User: The target is a BON domain-containing protein from Paraburkholderia sprentiae: MSGGAGAAADVEQRAQILPTEPSTRAHKHLAANKADRKLDSSVNKALARADGLDAQNIHVQAKNGEVTLHGSVPEQSQINRATDVASGVKGVTSVKNALKSEPAGN

The starting binder is an antibody Fv: VH: QVQLVQSGAEVKKPGSSVKVSCKASGGTFSLGQLGWVRQAPGQGLEWMGVIYYALGETDYPQRFQGRVTITADESTATAYMELRSLRSDDTAVYYCARHLVSETVSNALAYWGQGTLVTVSS VL: DIQMTQSPSSLSASVGDRVTITCRASDMISDDVNWYQHKPGEAPKLLIYSASNLHTGVPSRFSGSGSGTDFTLTINNLQPEDFATYYCQQSKSYPLSFGGGTKVEIK

Predicted structure:
Amino acid sequence: MSGGAGAAADVEQRAQILPTEPSTRAHKHLAANKADRKLDSSVNKALARADGLDAQNIHVQAKNGEVTLHGSVPEQSQINRATDVASGVKGVTSVKNALKSEPAGN
Amino acid sequence: QVQLVQSGAEVKKPGSSVKVSCKASGGTFSLGQLGWVRQAPGQGLEWMGVIYYALGETDYPQRFQGRVTITADESTATAYMELRSLRSDDTAVYYCARHLVSETVSNALAYWGQGTLVTVSS
Amino acid sequence: DIQMTQSPSSLSASVGDRVTITCRASDMISDDVNWYQHKPGEAPKLLIYSASNLHTGVPSRFSGSGSGTDFTLTINNLQPEDFATYYCQQSKSYPLSFGGGTKVEIK
């Protein structure tokens, strides 16, 4: 891997506290500021309304415009879909995709 | 790959408006963040604003406040930029471009339409 | 708003030359700089993103460097197809802004 990643590269993790998915000790215990909470809400709303995406097991962490997606989706194709949807939310400056594909509706 | 095809050249009078279309084609498409950039003759590139496809929000530089509206039609994969109250210094080539945001790409304009010449003259 | 000051505004060079173009931001922007090539009658093309990363399909003779406020685009072994205008663009904050451009002309 020379010269870094292409435009479709997966994102690295930066985390903000979510109710169900801690990422790091520091991010677990930080009080989210108003902008981070608004961004978290906007990304969750976008994921929930997106066609072709089962967002039930997606956990969003937003910090200073950096969004990390944790959890799972039922099909591999939905991993890239989730990144595309999140990248189209106002305020998102990067997207780290840490999703897994888990068939059978987890 | 994503292809962006724009509407044809236009000649307009001062005080009128123009609406330029940008249709995405060529495979799976998401508008994501779709921006507009113009270049007046002998000038550099100027960013005009963006639409965020996921929730339909927009962002515009102050200099275009009140004059530009960017919209999208999901069913046709087409975005539109409308510029109102045209002046002669709005003569330019107008481009649509897809903003890319990822872990390693910080809001770069990676895919561009072919450009639309708008001429504003009396 | 963040202004990008690009220099030189133009330069003359020969095939095979090494060309260096600089861009300075009015505020700290870490590595949030992209570089474009623009030829008359064509749309701009992305060359470098995030200060130093080559976009897919860009020849390795192009390179970018810098962080903070000072950034450089370097073209090694200049080729006939490289005669164009080059722009830097900051992506730290909206509104996005471009440098004034550097026209690279054949000597």

Where do they meet?

Reply: The heavy-chain CDR-H2 loop lies against target helices and an adjoining loop. Heavy-chain Y52, A54 and E57 cover target G88, V89 and K90, while heavy-chain L55 rests on target S42, K45, A46 and R49. Heavy-chain Q33 hydrogen-bonds to the target S87 backbone, and heavy-chain V101 meets target T93 and S94. Numbering is sequential along each chain, with no antibody scheme. All structures and binding outcomes here are computed, not measured.

User: Evaluate heavy-chain D59N/T104L: better binder, worse binder, or equivalent?

Reply: A far worse binder, by prediction. Heavy-chain D59 in CDR-H2 grazes target K90, and heavy-chain T104 in CDR-H3 has no steady contact. The variant removes a negative charge near that lysine and adds hydrophobic bulk, but it yields no reliable pose, and neither substitution can be blamed alone.

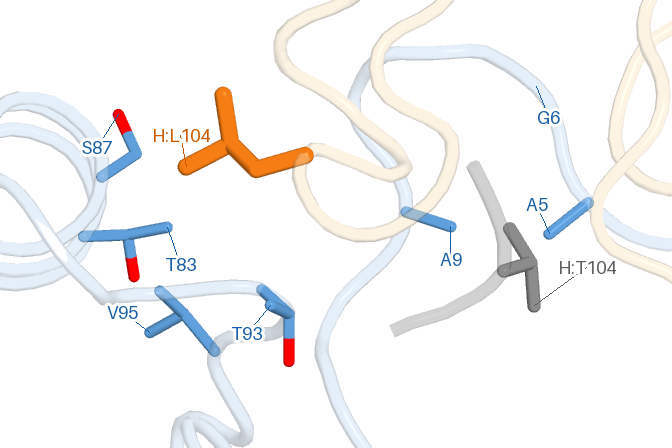
Heavy-chain T104L, overlaid on the earlier pose, with the old side chain gray, the new one orange, and target residues including T83, S87, T93 and V95 blue. Throughout, dashed lines are the polar contacts of just the one model drawn; the discussion ignores those that don't recur across predictions.

User: Does heavy-chain A54S/E57D make the association less stable?

Reply: No, it is predicted to become more stable. Heavy-chain S54 keeps alanine's backbone hydrogen bond with target G88, and its hydroxyl adds a bond to the target V85 backbone. Heavy-chain D57 lies against target K90 as glutamate does. The added bond is a plausible cause, though the substitutions come together. Both enter the working design, the best so far and the basis for comparison.

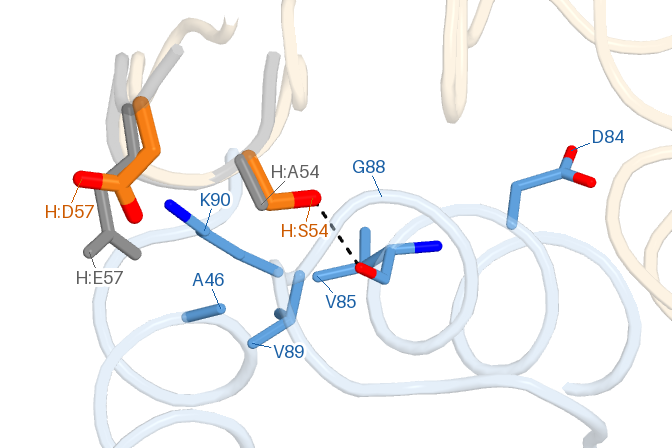
Heavy-chain A54S/E57D beside target V85, G88, V89 and K90.

User: Does heavy-chain G32N reduce the binder's hold on the target?

Reply: Yes, the predicted hold is reduced. Heavy-chain G32 in CDR-H1 brushes target D84, S87 and G88. Asparagine hydrogen-bonds to target S87, and the pose shifts, separating heavy-chain E74 from the like-charged target D51. Both contact changes look helpful, so the cost may lie in fitting a side chain so near the helix.

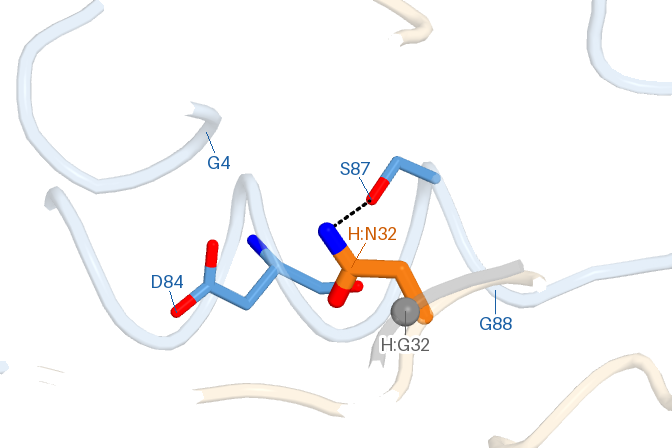
Heavy-chain G32N near target D84, S87 and G88, with the old binder overlaid on the new pose.

User: Pick the word for the heavy-chain Y52D variant's binding: stronger or weaker?

Reply: Weaker, by a large predicted margin. The tyrosine lies against target V89 and K90, whereas the aspartate variant cannot be placed with confidence. A short carboxylate probably cannot replace a broad ring against valine and the hydrocarbon part of lysine.

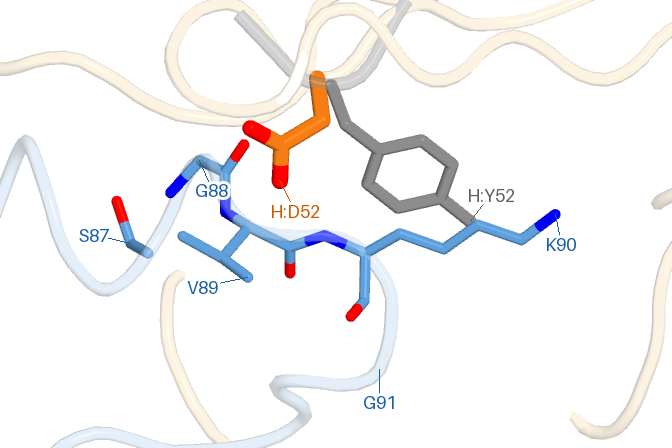
Heavy-chain Y52D, overlaid on the earlier pose, near target G88, V89 and K90.

User: Is heavy-chain L31G a better, worse or equivalent binder?

Reply: A better binder, as modelled. The CDR-H1 leucine has no steady contact, while glycine lightly touches target R81, D84 and V85 in a shifted pose. Heavy-chain S30 gains a hydrogen bond to target R81, heavy-chain G32 a backbone bond with target D84, and heavy-chain Y52 contact with target G88. Hydrogen bonds from heavy-chain Q33 to target V92 and heavy-chain Y53 to target G88 disappear. Removing the leucine may let the loop settle against the helix. L31G joins the working design.

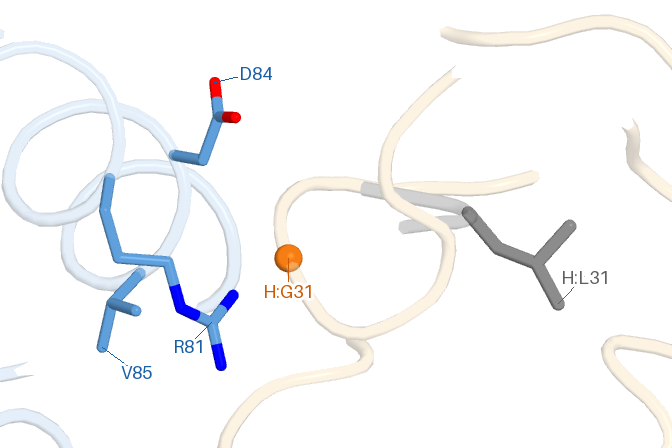
Heavy-chain L31G near target R81, D84 and V85, with the old binder overlaid on the new pose.

User: Does heavy-chain E103D destabilize the association?

Reply: Yes, it is predicted to become much less stable. Heavy-chain E103 in CDR-H3 makes a backbone hydrogen bond with target strand residue V95 and leans on target K96. Aspartate keeps the charge but gives no dependable pose. Its carboxylate, closer to the main chain, might disturb the loop's shape.

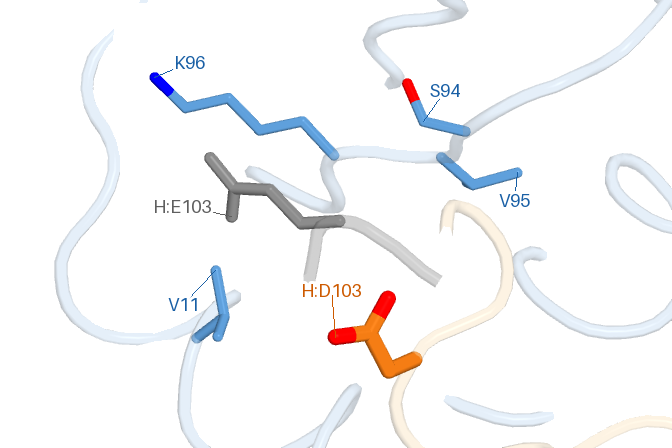
Heavy-chain E103D, overlaid on the earlier pose, near target S94, V95 and K96.

User: Does heavy-chain S54A/H99K loosen the hold on the target?

Reply: Yes, the computed hold is reduced. Alanine retains the backbone bond with target G88 but lacks the hydroxyl that reaches target V85, and heavy-chain L55 loses contact with target R49. Heavy-chain position 99 has no steady contact either way. This fits a useful role for serine, though the new lysine could also contribute.

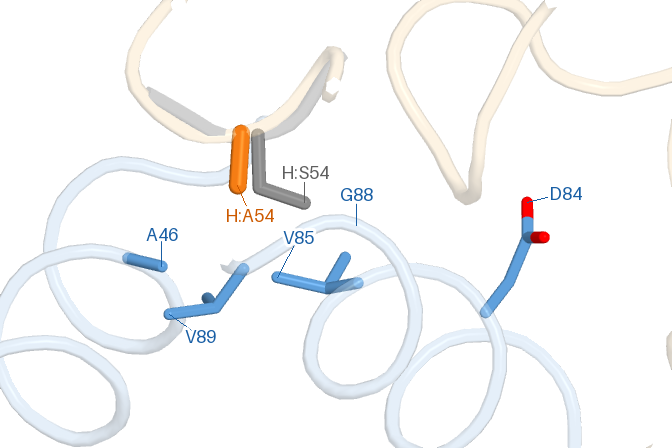
Heavy-chain S54A beside target V85, G88 and V89.

User: Stronger or weaker: which describes binding with heavy-chain S54F?

Reply: Much weaker, in the prediction. Phenylalanine keeps the backbone bond with target G88 and contacts target A46 and V89, but gives up the bond to target V85. Heavy-chain L55 also comes off target S42, K45 and A46. The ring seems to crowd its neighbor away from that helix.

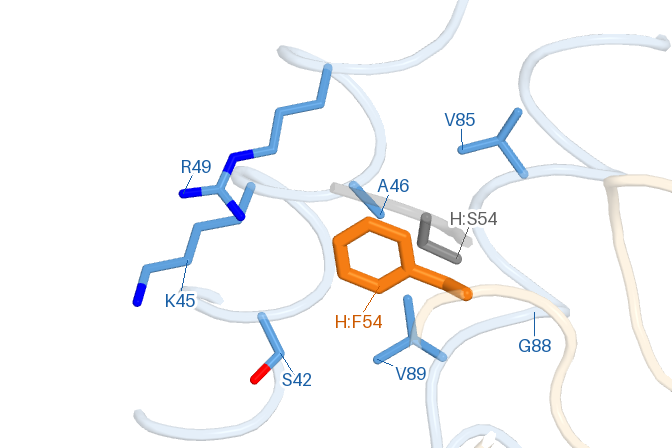
Heavy-chain S54F among target S42, K45, A46, V85 and V89.

User: Evaluate heavy-chain G27D/S54D: better, worse or equivalent?

Reply: A far worse predicted binder. Heavy-chain G27 in CDR-H1 has no steady contact, while heavy-chain S54 bonds to the target backbone at V85 and G88. No reliable pose emerges for the variant. A carboxylate would probably sit poorly beside backbone carbonyls, but the effect of G27D cannot be separated.

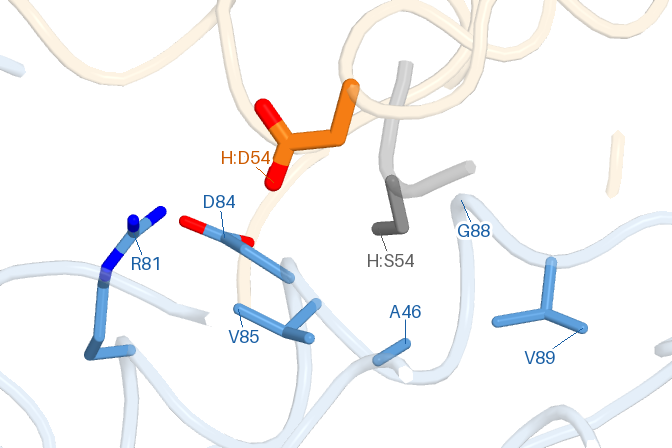
Heavy-chain S54D, overlaid on the earlier pose, near target D84, V85 and G88.

User: Does heavy-chain Q33R/light-chain Y94T make the association less stable?

Reply: No, the modelled association becomes more stable. Arginine keeps glutamine's hydrogen bond to the target S87 backbone and also reaches that of target V92, as suits a long hydrogen-bond donor. Heavy-chain S30 gains a backbone bond to target R81, and heavy-chain V105 settles on target T93 and S94, while heavy-chain Y52 leaves target G88. Light-chain position 94 in CDR-L3 has no steady contact before or after, but could act indirectly. Both substitutions join the working design.

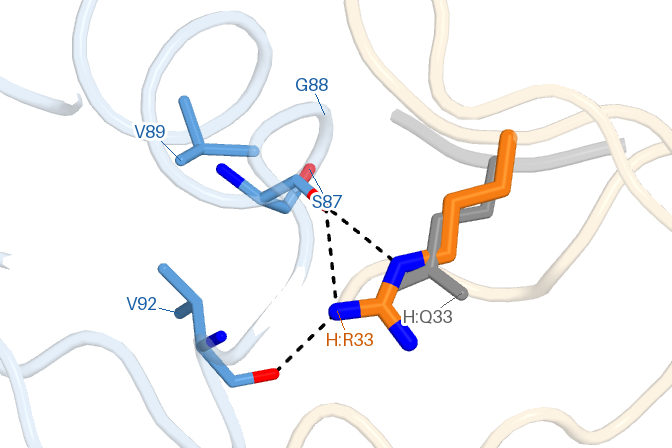
Heavy-chain Q33R beside target S87, G88, V89 and V92.

User: Does light-chain K92Y reduce how well the binder holds on?

Reply: Yes, the predicted hold is greatly reduced. Neither lysine nor tyrosine at this CDR-L3 position steadily touches the target, so the contacts do not explain the loss.

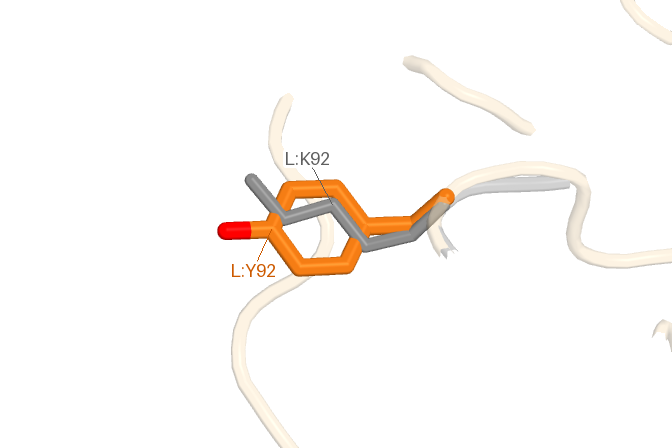
Light-chain K92Y, with the old binder overlaid on the new pose and no target residue close enough to draw.

User: Pick the word for binding with heavy-chain E103S: stronger or weaker?

Reply: Neither; it is predicted to be about equal. In the current working design, the glutamate only grazes target V95. Serine makes a backbone hydrogen bond there and rests against target K96. Neither length nor charge seems essential, which suggests the earlier loss is particular to aspartate or to that earlier design. The working design keeps glutamate.

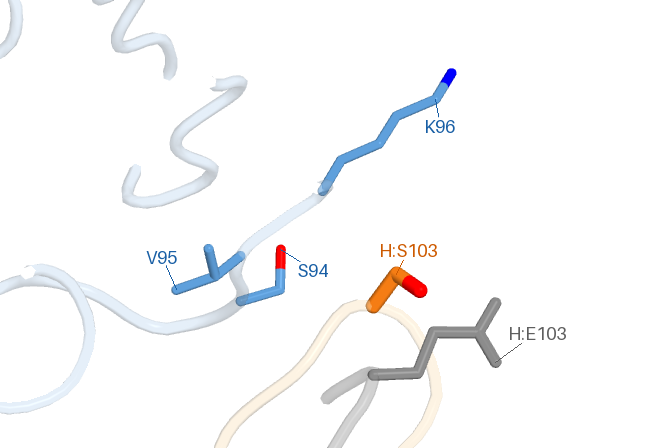
Heavy-chain E103S beside target S94, V95 and K96.

User: How does heavy-chain V105G/light-chain D31N rate: better, worse or equivalent?

Reply: Equivalent, as computed. The CDR-H3 valine covers target S87, T93, S94 and V95, whereas glycine just skims target T93 and S94. Heavy-chain E103 gains contact with target K96, and heavy-chain S30 loses its backbone bond to target R81. Light-chain position 31 in CDR-L1 has no steady contact in either form. The valine's contacts appear dispensable or compensated here. Neither substitution is kept.

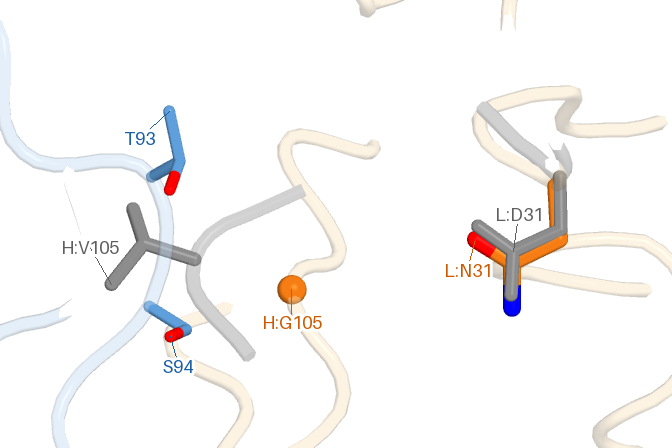
Heavy-chain V105G/light-chain D31N with target T93 and S94, the old binder overlaid on the new pose.

User: Is the association less stable with heavy-chain G32Q/V105P?

Reply: Yes, it is expected to be less stable. Glutamine contacts target D84 and S87, replacing glycine's backbone bond to target D84 with a side-chain bond. Proline loses valine's contacts along the target strand. The salt bridge from heavy-chain R98 to target D84 also goes, as does the backbone bond from heavy-chain S30 to target R81. Crowding at heavy-chain position 32 would fit the G32N result, though proline may share the blame.

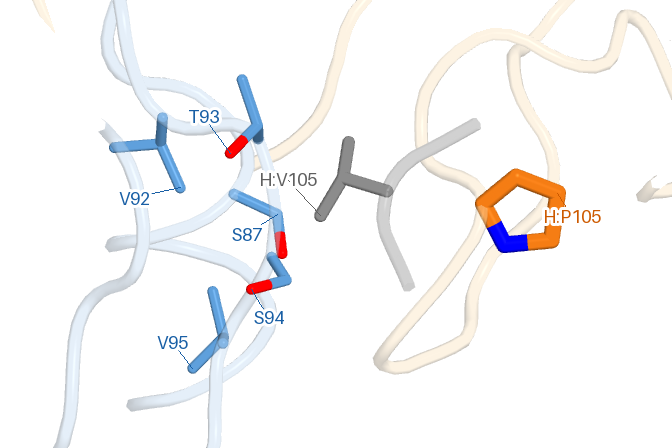
Heavy-chain V105P near target S87, T93, S94 and V95.

User: Does heavy-chain Y52H lessen the hold on the target?

Reply: Yes, the modelled hold falls sharply. Tyrosine rests on target V89 and K90, while histidine gives no trustworthy pose. A smaller, more polar ring apparently cannot cover that surface in the same way.

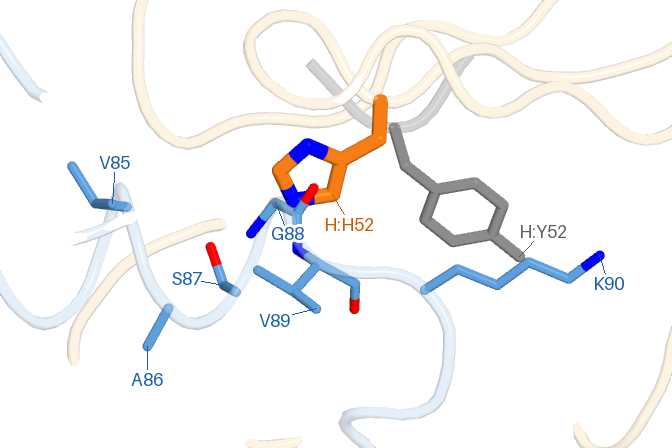
Heavy-chain Y52H, overlaid on the earlier pose, near target G88, V89 and K90.

User: Is binding stronger or weaker with heavy-chain Y52G/Y53S?

Reply: Far weaker, by prediction. The variant removes both the ring against target V89 and K90 and that of heavy-chain Y53, which only brushes target G88, and it cannot be placed reliably. Losing heavy-chain Y52 could suffice, given the single substitutions there, but Y53S is not tested alone.

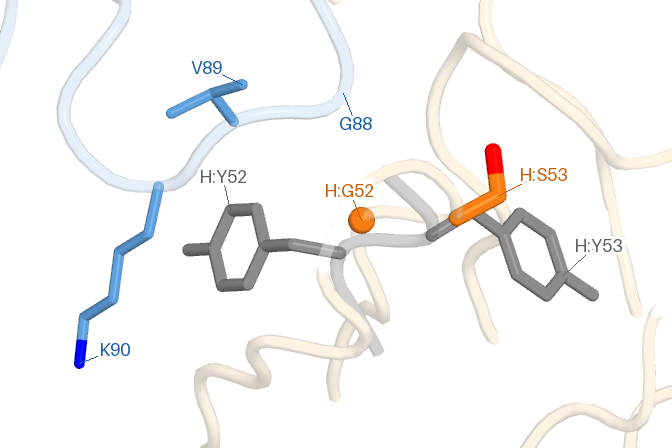
Heavy-chain Y52G/Y53S near target G88, V89 and K90.

User: Which design comes out best overall?

Reply: The one carrying heavy-chain L31G/Q33R/A54S/E57D and light-chain Y94T. It has a confidently modelled interface and is predicted to bind far better than the start.

Its sequence is: VH: QVQLVQSGAEVKKPGSSVKVSCKASGGTFSGGRLGWVRQAPGQGLEWMGVIYYSLGDTDYPQRFQGRVTITADESTATAYMELRSLRSDDTAVYYCARHLVSETVSNALAYWGQGTLVTVSS VL: DIQMTQSPSSLSASVGDRVTITCRASDMISDDVNWYQHKPGEAPKLLIYSASNLHTGVPSRFSGSGSGTDFTLTINNLQPEDFATYYCQQSKSTPLSFGGGTKVEIK

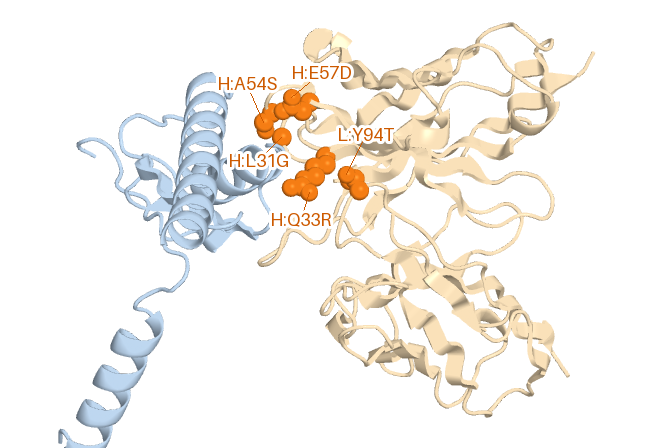
The final complex, with the target pale blue, the binder pale orange, and side chains that differ from the start as orange spheres.

User: What does this target want from a binder?

Reply: The predictions favor hydrogen bonds to the exposed target backbone from D84 to V92, made largely by small residues. That means serine at heavy-chain position 54 and glycines at heavy-chain positions 31 and 32, with heavy-chain S30 bonding to target R81. Heavy-chain R33, favored together with light-chain T94, supplies a longer donor to target S87 and V92.

Around those bonds, they favor heavy-chain Y52 against target V89 and K90, and heavy-chain L55 along target S42 to R49. The final model also has heavy-chain D57 against target K90, and salt bridges from heavy-chain D59 to target K90 and heavy-chain R98 to target D84. Contacts along the target strand look more forgiving, tolerating heavy-chain E103S and, in its tested pairing, heavy-chain V105G.

The predictions argue against replacing heavy-chain Y52, adding a side chain at heavy-chain position 32, or putting bulk, and possibly negative charge, at heavy-chain position 54. They also disfavor heavy-chain E103D and light-chain K92Y, so neither a conservative substitution nor one away from the interface can be assumed harmless.